# Varying a nanobody against a DUF3887 protein

The target is a DUF3887 domain-containing protein from Mycolicibacterium bacteremicum.

Target sequence: MPPTAAAEVAPDQVALSTLDEIVRGDFPAAAAEFNPTMKMFLSPPALQQSWDMYQQMFGRYVSHGMPENIARGDATVVNVPLQMAQRPGQFRLTVQPDGSVASLTFLREGVPVP

Starting nanobody, numbered sequentially along the chain: QVQLQESGGGLVQPGGSLRLSCAASGSISEDDRVGWYRQAPGKQREPVAISVMVFFATYAEPVKGRFTISRDNAQNKVYLQMNSLKPEDTAVYYCWLRIGSTVTDSWGQGTQVTVSS

Computed backbone of the complex, before any changes:
């Protein structure tokens, strides 16, 4: 049996937990994982407004697909496909090594990860 | 390195309008954050308008309703429409880009906006 590794930051789990909090309307919980700069730009009310606007354009949230982790230096970009009622989208985060969120965006389908 | 170059600054009367442009030397992705900061004499540089997402922007309280940020990612340009200008808007305005994937910042050299009679 392989030895059990020490607990590590799991960027895909950070992204899925954050998405779950957003979908449930718990924007303070979702924003709690943001690093300080992100908290300044995307407060819980701003996050709620951006999610509401996204749903106005893409339809209500239905489900998500399998997250994909893409390494970018020390950080990990996590891309989560979204099924929305009117058209598909993407939920994208950049997770730093300490588990904090340095970037969060709601996107149309087809935006490549840079 | 993405380089940023602002244009469109100048001298304008109170109540007037200006449109600032920022040209990027490389691609601006939809998951990048772009914005405008300003610095008045003797003050620290402060955010003015941040396009957090393509469809969503935040604004500093003194400019809400008067300034509008927009981006044209196909042409690698960012704009700031400034209406109903006041003398207190006098500052050097800087274009700012944060690459979402690498969390790295780029700044322009700045463009002077002066609002005076």
């Amino acid at each position: 049996m392989p030895p059990t590794a020490a607990a590590e930051v799991a960027p895909d789990q950070v992204a899925l937990s954050t998405l779950d909090e957003i979908v449930r309307g718990d924007f303070p919980a979702a924003a709690a994982e943001f690093n300080p700069t992100m908290k300044m730009f995307l407060s819980p009310p701003a996050l709620q407004q951006s999610w509401d606007m996204y749903q106005q354009m893409f339809g209500r949230y239905v489900s998500h697909g399998m997250p994909e982790n893409i390494a970018r230096g020390d950080a990990t970009v996590v891309n989560v496909p979204l099924q929305m009622a009117q058209r598909p989208g993407q939920f994208r985060l950049t997770v730093q090594p300490d588990g904090s969120v340095a970037s969060l965006t709601f996107l149309r389908e087809g935006v490549p990860v840079p | 390195q993405v380089q940023l170059q602002e244009s469109g600054g100048g001298l304008v009367q109170p109540g007037g309008s200006l449109r600032l442009s920022c040209a990027a030397s490389g691609s601006i992705s939809e998951d990048d954050r772009v914005g405008w900061y300003r610095q008045a004499p003797g003050k620290q540089r402060e955010p003015v308008a941040i396009s957090v997402m393509v469809f969503f922007a935040t604004y500093a309280e003194p400019v809400k309703g008067r300034f509008t940020i927009s981006r044209d990612n196909a042409q690698n340009k960012v704009y700031l429409q400034m209406n109903s200008l006041k003398p207190e808007d006098t500052a050097v305005y800087y274009c700012w880009l944060r690459i979402g994937s690498t969390v790295t910042d780029s700044w322009g050299q700045g463009t002077q906006v002066t609002v005076s009679s």

All structures and binding changes described here are computed predictions, not measurements.

## Design 1: E30R and F56S

The starting nanobody is the first parent, the best design so far. Its E30, in CDR1, forms a salt bridge with target R108 and rests against V111, while its F56, in CDR2, lies on target helix residues A46, Q49, S50 and M53. With E30R and F56S, predicted affinity falls sharply. No reliable complex emerges, and either the charge reversal or the lost ring could be responsible.

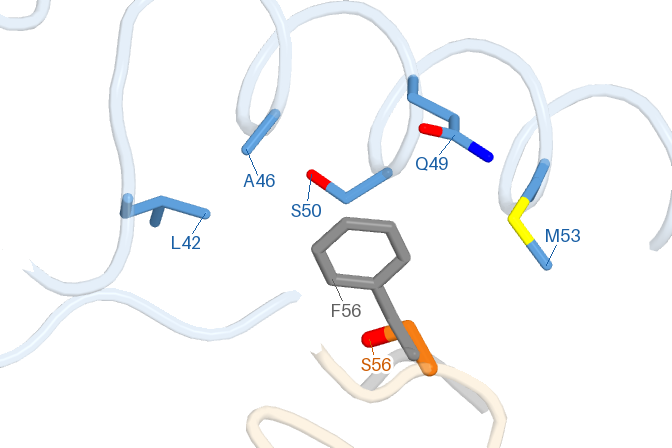
F56S laid onto the parent's pose, with the old side chain gray, the new one orange and target residues, including A46, Q49, S50 and M53, blue. Only one of the repeated predictions is pictured each time, with dashes for its possible hydrogen bonds; a bond that most other predictions lack is treated as absent in the text.

## Design 2: S29R

S29R enlarges a CDR1 serine that only grazes target V111, P112 and P114. The design is predicted to bind much more weakly. Its placement is uncertain, and the serine's faint contacts do not explain so large a loss.

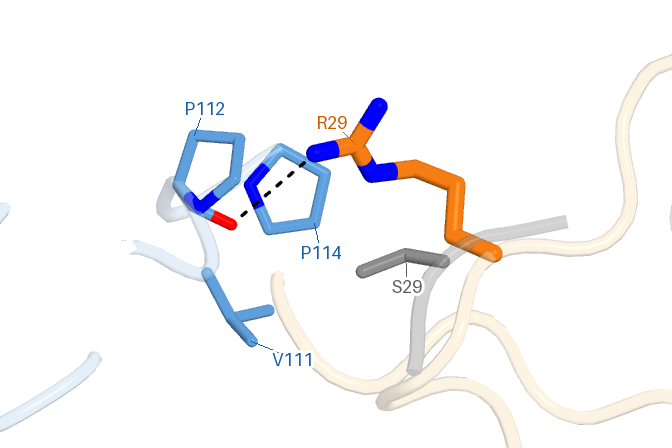
S29R beside target V111, P112 and P114.

## Design 3: E30K

E30K replaces the binder glutamate that pairs with target R108. Predicted binding is far weaker, with no dependable pose. Like the arginine in design 1, lysine would put a positive charge beside R108, probably turning attraction into repulsion.

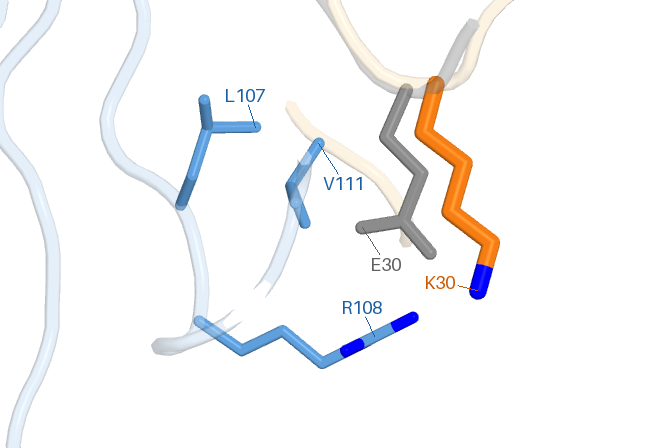
E30K with target L107, R108 and V111.

## Design 4: F55Q

Binder F55, in CDR2, nestles among target S50, M53, Y54, M57 and F106. With F55Q, predicted affinity drops steeply. The nanobody cannot be placed reliably, plausibly because a polar amide is a poor substitute for a ring among methionines and aromatic side chains.

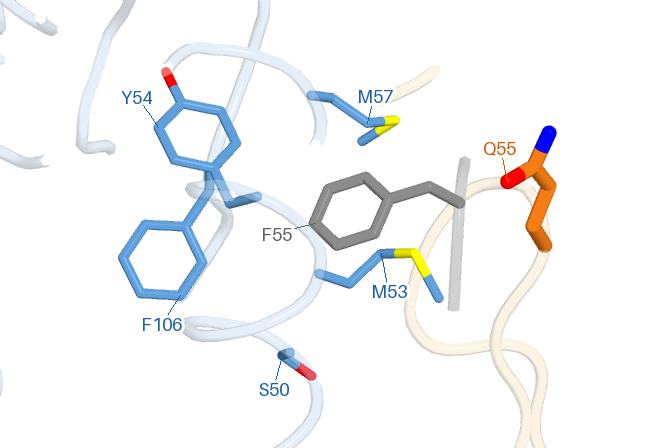
F55Q among target S50, M53, Y54, M57 and F106.

## Design 5: E30D and V52P

E30D shortens the acid paired with target R108, and V52P replaces a CDR2 valine that brushes target F41, L42 and T105. The design is predicted to bind far more weakly.

Binder D30 keeps the salt bridge, and P52 still brushes target L42 and T105. Elsewhere, binder Y37 gains contact with target F41, while binder F56 loses target M53. Proline restricts the backbone and may distort CDR2, although this pair does not isolate its effect.

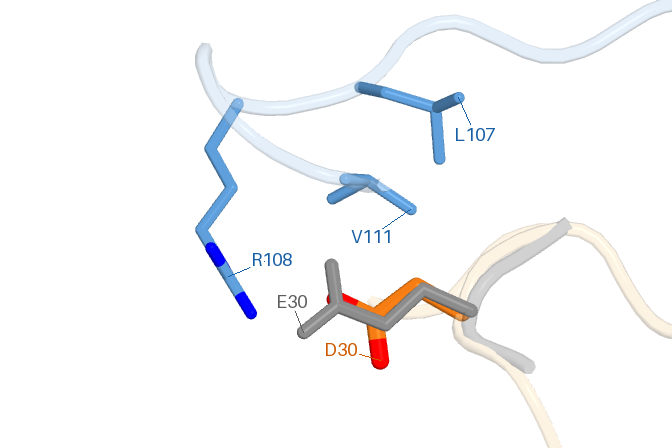
E30D near target L107, R108 and V111.

## Design 6: F55L and F56Y

F55L and F56Y alter both binder rings that cover the target helix around S50 and M53. Predicted binding is much weaker, and the complex is poorly defined. Leucine offers less surface than phenylalanine and tyrosine adds a hydroxyl that needs room and a partner, so either could spoil the fit.

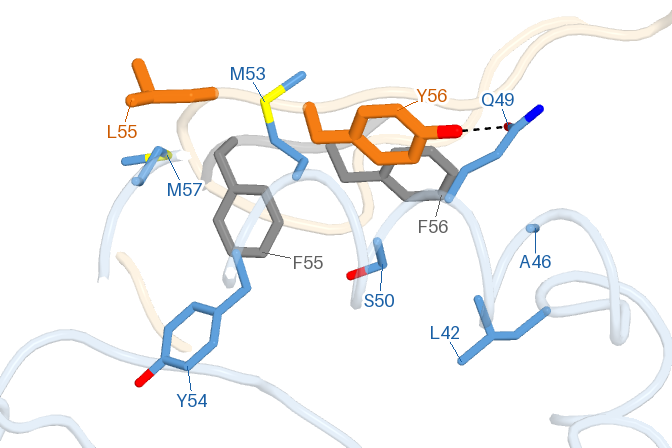
F55L and F56Y against target A46, Q49, S50, M53, Y54 and M57.

## Design 7: T58I and R98K

Binder T58, in CDR2, lightly touches target F41, and binder R98, in CDR3, just reaches target T37. With T58I and R98K, predicted affinity falls a long way. No trustworthy pose results, and these marginal contacts do not reveal why.

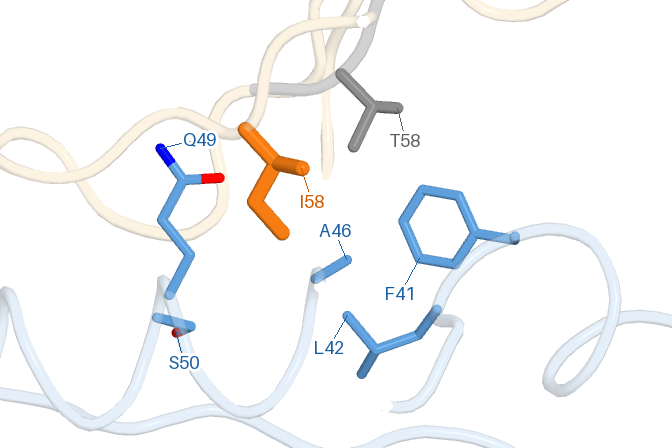
T58I near target F41, L42 and A46.

## Design 8: D31H

D31H replaces a CDR1 aspartate that forms a salt bridge with target R92 and sits against T105, L107 and P114. The design is predicted to bind much more weakly and has no settled pose. Histidine is larger and mostly neutral, so it probably sacrifices the charge pair while crowding the site.

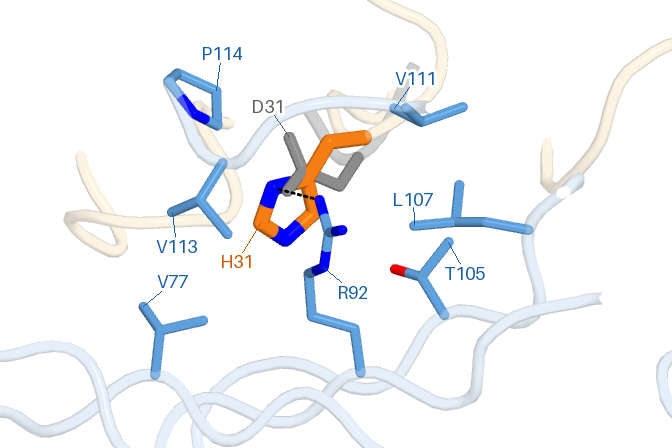
D31H among target R92, T105, L107 and P114.

## Design 9: E30D and T58V

E30D again shortens the partner of target R108, now alongside T58V, at the edge of target F41. Predicted affinity rises, and both substitutions pass into the new parent.

Binder D30 retains the salt bridge and the contact with target V111, while binder V58 lightly touches target F41 and A46. Exchanging a hydroxyl for a methyl may suit those nonpolar neighbors, but neither substitution can be credited alone. The tolerance of D30 here points to V52P as the likelier problem in design 5.

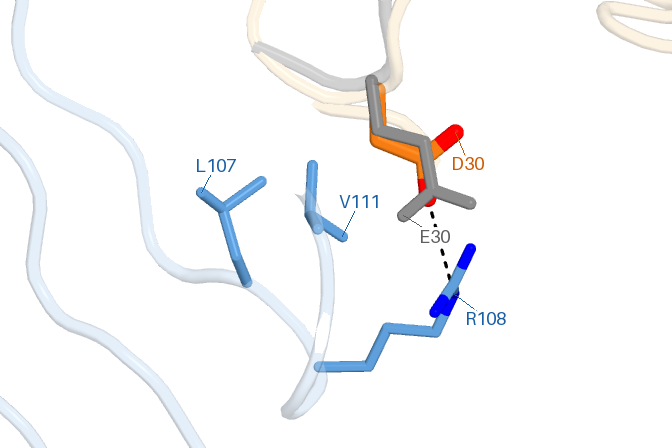
E30D alongside target L107, R108 and V111.

## Design 10: I50M and S101Y

In this parent, binder I50 leans on target F41, and binder S101, in CDR3, hydrogen-bonds to the backbone of target P114. I50M with S101Y makes predicted binding far weaker. No reliable pose is available to show whether the flexible methionine or the bulky tyrosine is more disruptive.

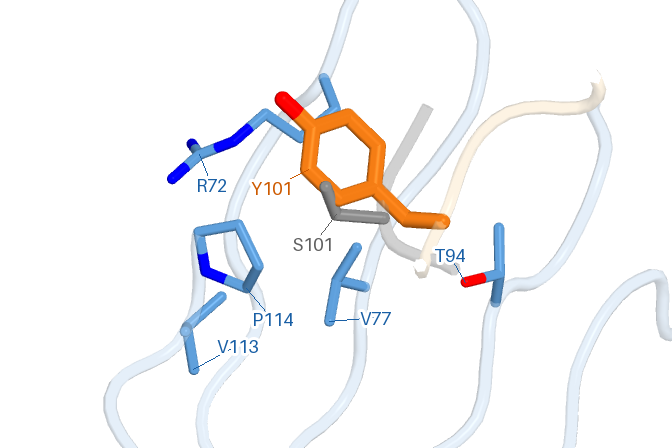
S101Y near target R72, V77, T94 and P114.

## Design 11: D31H

D31H returns in the parent carrying D30 and V58, where binder D31 still pairs with target R92. Predicted affinity again falls sharply, leaving the placement uncertain. The repeat suggests that the need for aspartate persists when the neighboring acid is shortened.

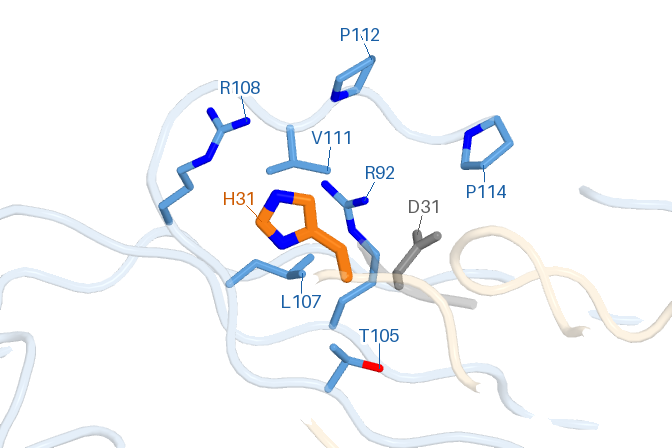
D31H with target R92, T105, L107 and P114.

## Design 12: R33K

R33K exchanges one basic residue for another at a CDR1 position that skims target M38, F41 and L104. The design is predicted to bind more tightly and becomes the parent. Binder K33 forms a hydrogen bond with target S103. The gain could come from that bond or from removing arginine's broad guanidinium group.

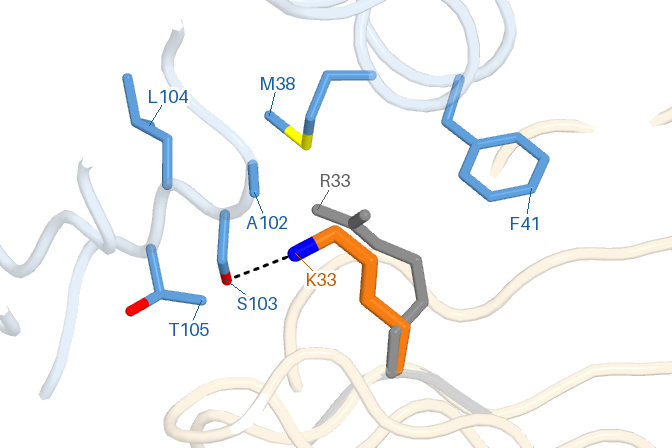
R33K beside target M38, F41, S103 and L104.

## Design 13: D31L and S101P

D31L replaces the acid facing target R92, and S101P replaces a serine now resting on target P114. Predicted binding is much weaker, without a well-defined complex. Leucine cannot form the salt bridge, which fits the D31H results, though proline may also strain CDR3.

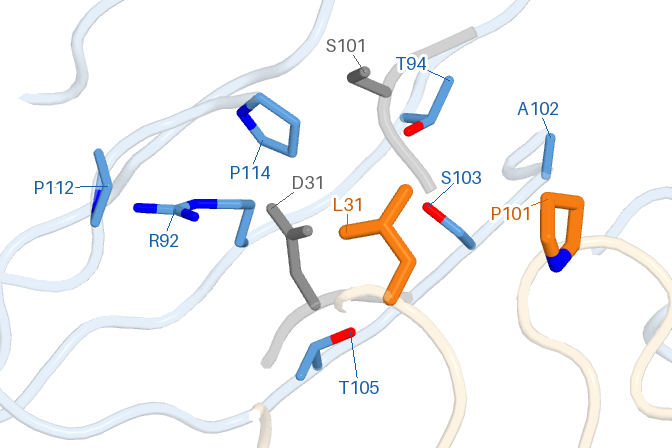
D31L and S101P with target R92, T94, T105 and P114.

## Design 14: F56S and G100L

Binder F56 covers target A46, Q49, S50 and M53, and the backbone of binder G100 hydrogen-bonds to target T94. With F56S and G100L, predicted affinity drops heavily. No convincing pose remains. Serine probably leaves the helix uncovered, and leucine may not fit where glycine approaches the target strand.

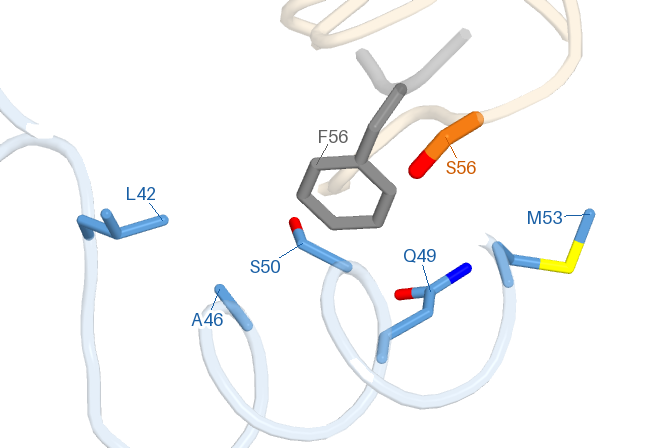
F56S against target A46, Q49, S50 and M53.

## Design 15: K33Q

K33Q puts a neutral amide in place of the lysine bonded to target S103. Predicted affinity is essentially unchanged, and the parent keeps K33. Binder Q33 lacks the bond and only skims target M38 and F41. The gain in design 12 therefore seems to owe more to removing arginine than to adding a hydrogen bond.

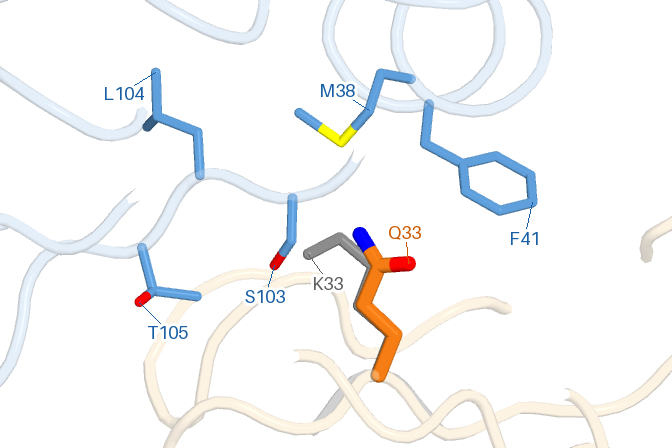
K33Q near target M38, F41 and S103.

## Design 16: F55L and R98H

F55L replaces the ring lodged among target S50, M53, Y54, M57 and F106, and R98H changes the residue grazing target T37. The design is predicted to bind far more weakly.

Binder L55 retains only target M57, while binder V52 and V103 lose their packing against target L42 and T94, respectively. Binder H98 hydrogen-bonds to the backbone of target A102. Binder K33 gains contact with target F41 and hydrogen bonds to T105 and the L104 backbone. These additions apparently cannot offset the lost packing, although H98 may carry its own cost.

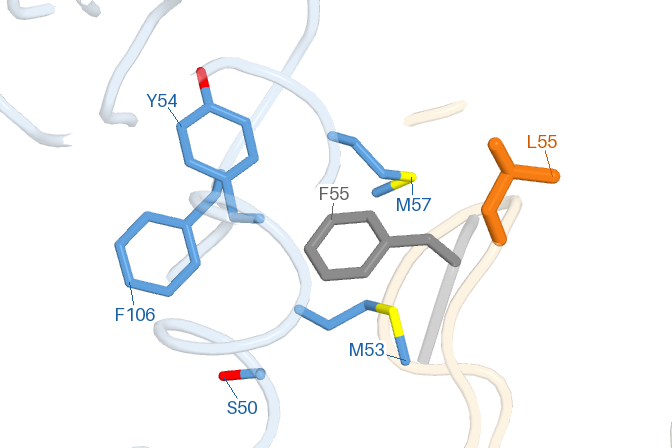
F55L among target S50, M53, Y54, M57 and F106.

## Design 17: D31F

D31F introduces a ring where the binder's aspartate meets target R92, T105, L107 and P114. Predicted binding is far weaker, and the pose is unreliable. As with histidine and leucine, added bulk seems unable to stand in for a compact negative charge.

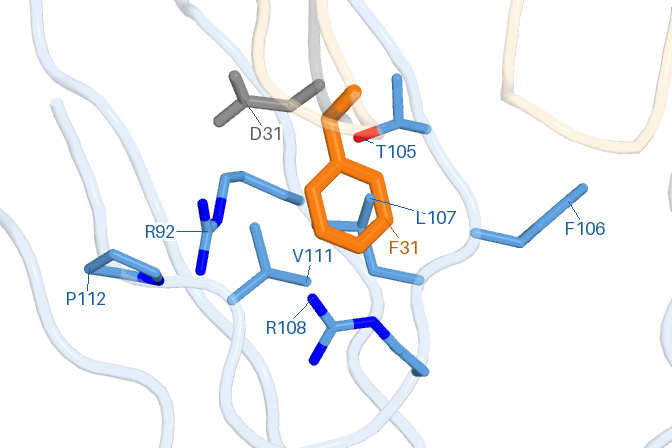
D31F laid onto the parent's pose beside target R92, T105 and L107.

## Design 18: S29K and R98F

S29K and R98F change two peripheral binder residues, the first near target V111, P112 and P114 and the second near target T37. Predicted affinity rises, and both substitutions are kept.

Binder K29 lies against target P114, and binder F98 brushes target A102 and S103. The binder's framework residue P47 gains contact with target F41, while its V103 loses target T94. The added packing may help, but the two contributions cannot be separated. Since lysine is accepted here, charge alone is unlikely to explain the S29R result.

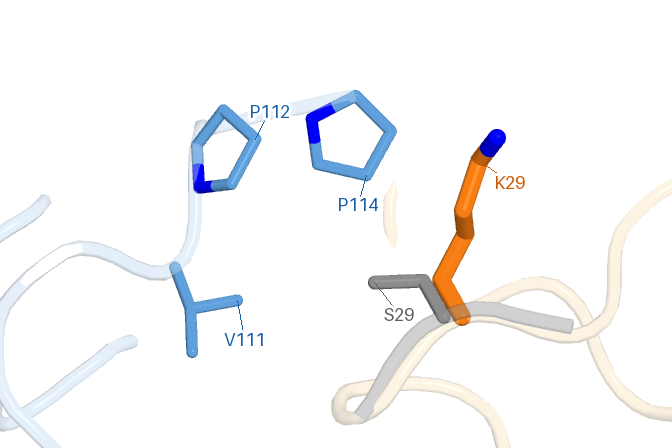
S29K beside target V111, P112 and P114.

## The final design

Design 18 is the best overall. It carries S29K, E30D, R33K, T58V and R98F, and is predicted to bind far more tightly than the starting nanobody, with a confidently modelled interface.

Final sequence: QVQLQESGGGLVQPGGSLRLSCAASGSIKDDDKVGWYRQAPGKQREPVAISVMVFFAVYAEPVKGRFTISRDNAQNKVYLQMNSLKPEDTAVYYCWLFIGSTVTDSWGQGTQVTVSS

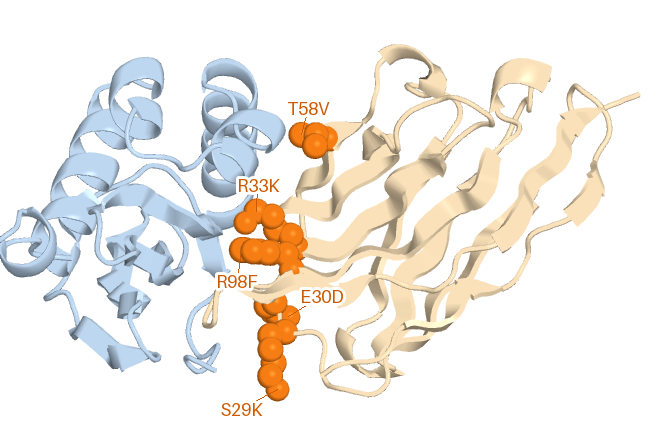
The final complex, with the target pale blue, the binder pale orange and side chains that differ from the start as orange spheres.

## What this target wants from a binder

The predictions favor two acids in CDR1: aspartate or glutamate at position 30 for target R108, and aspartate at 31 for target R92. In CDR2 they favor phenylalanine at 55 and 56 along the target helix, although 56 is never changed alone. Binder M53 extends this nonpolar surface to target L42, L104 and F106, and binder P47, I50, V58 and W96 surround target F41. Small residues at binder 100 and 101 appear to suit target T94 and P114, on evidence from paired substitutions.

Predicted gains come from designs that preserve this core and adjust its edges, with lysine or glutamine preferred over arginine at binder position 33. The predictions argue against a positive charge at 30, a bulky neutral residue at 31, loss of the ring at 55, arginine at 29 and probably proline at 52.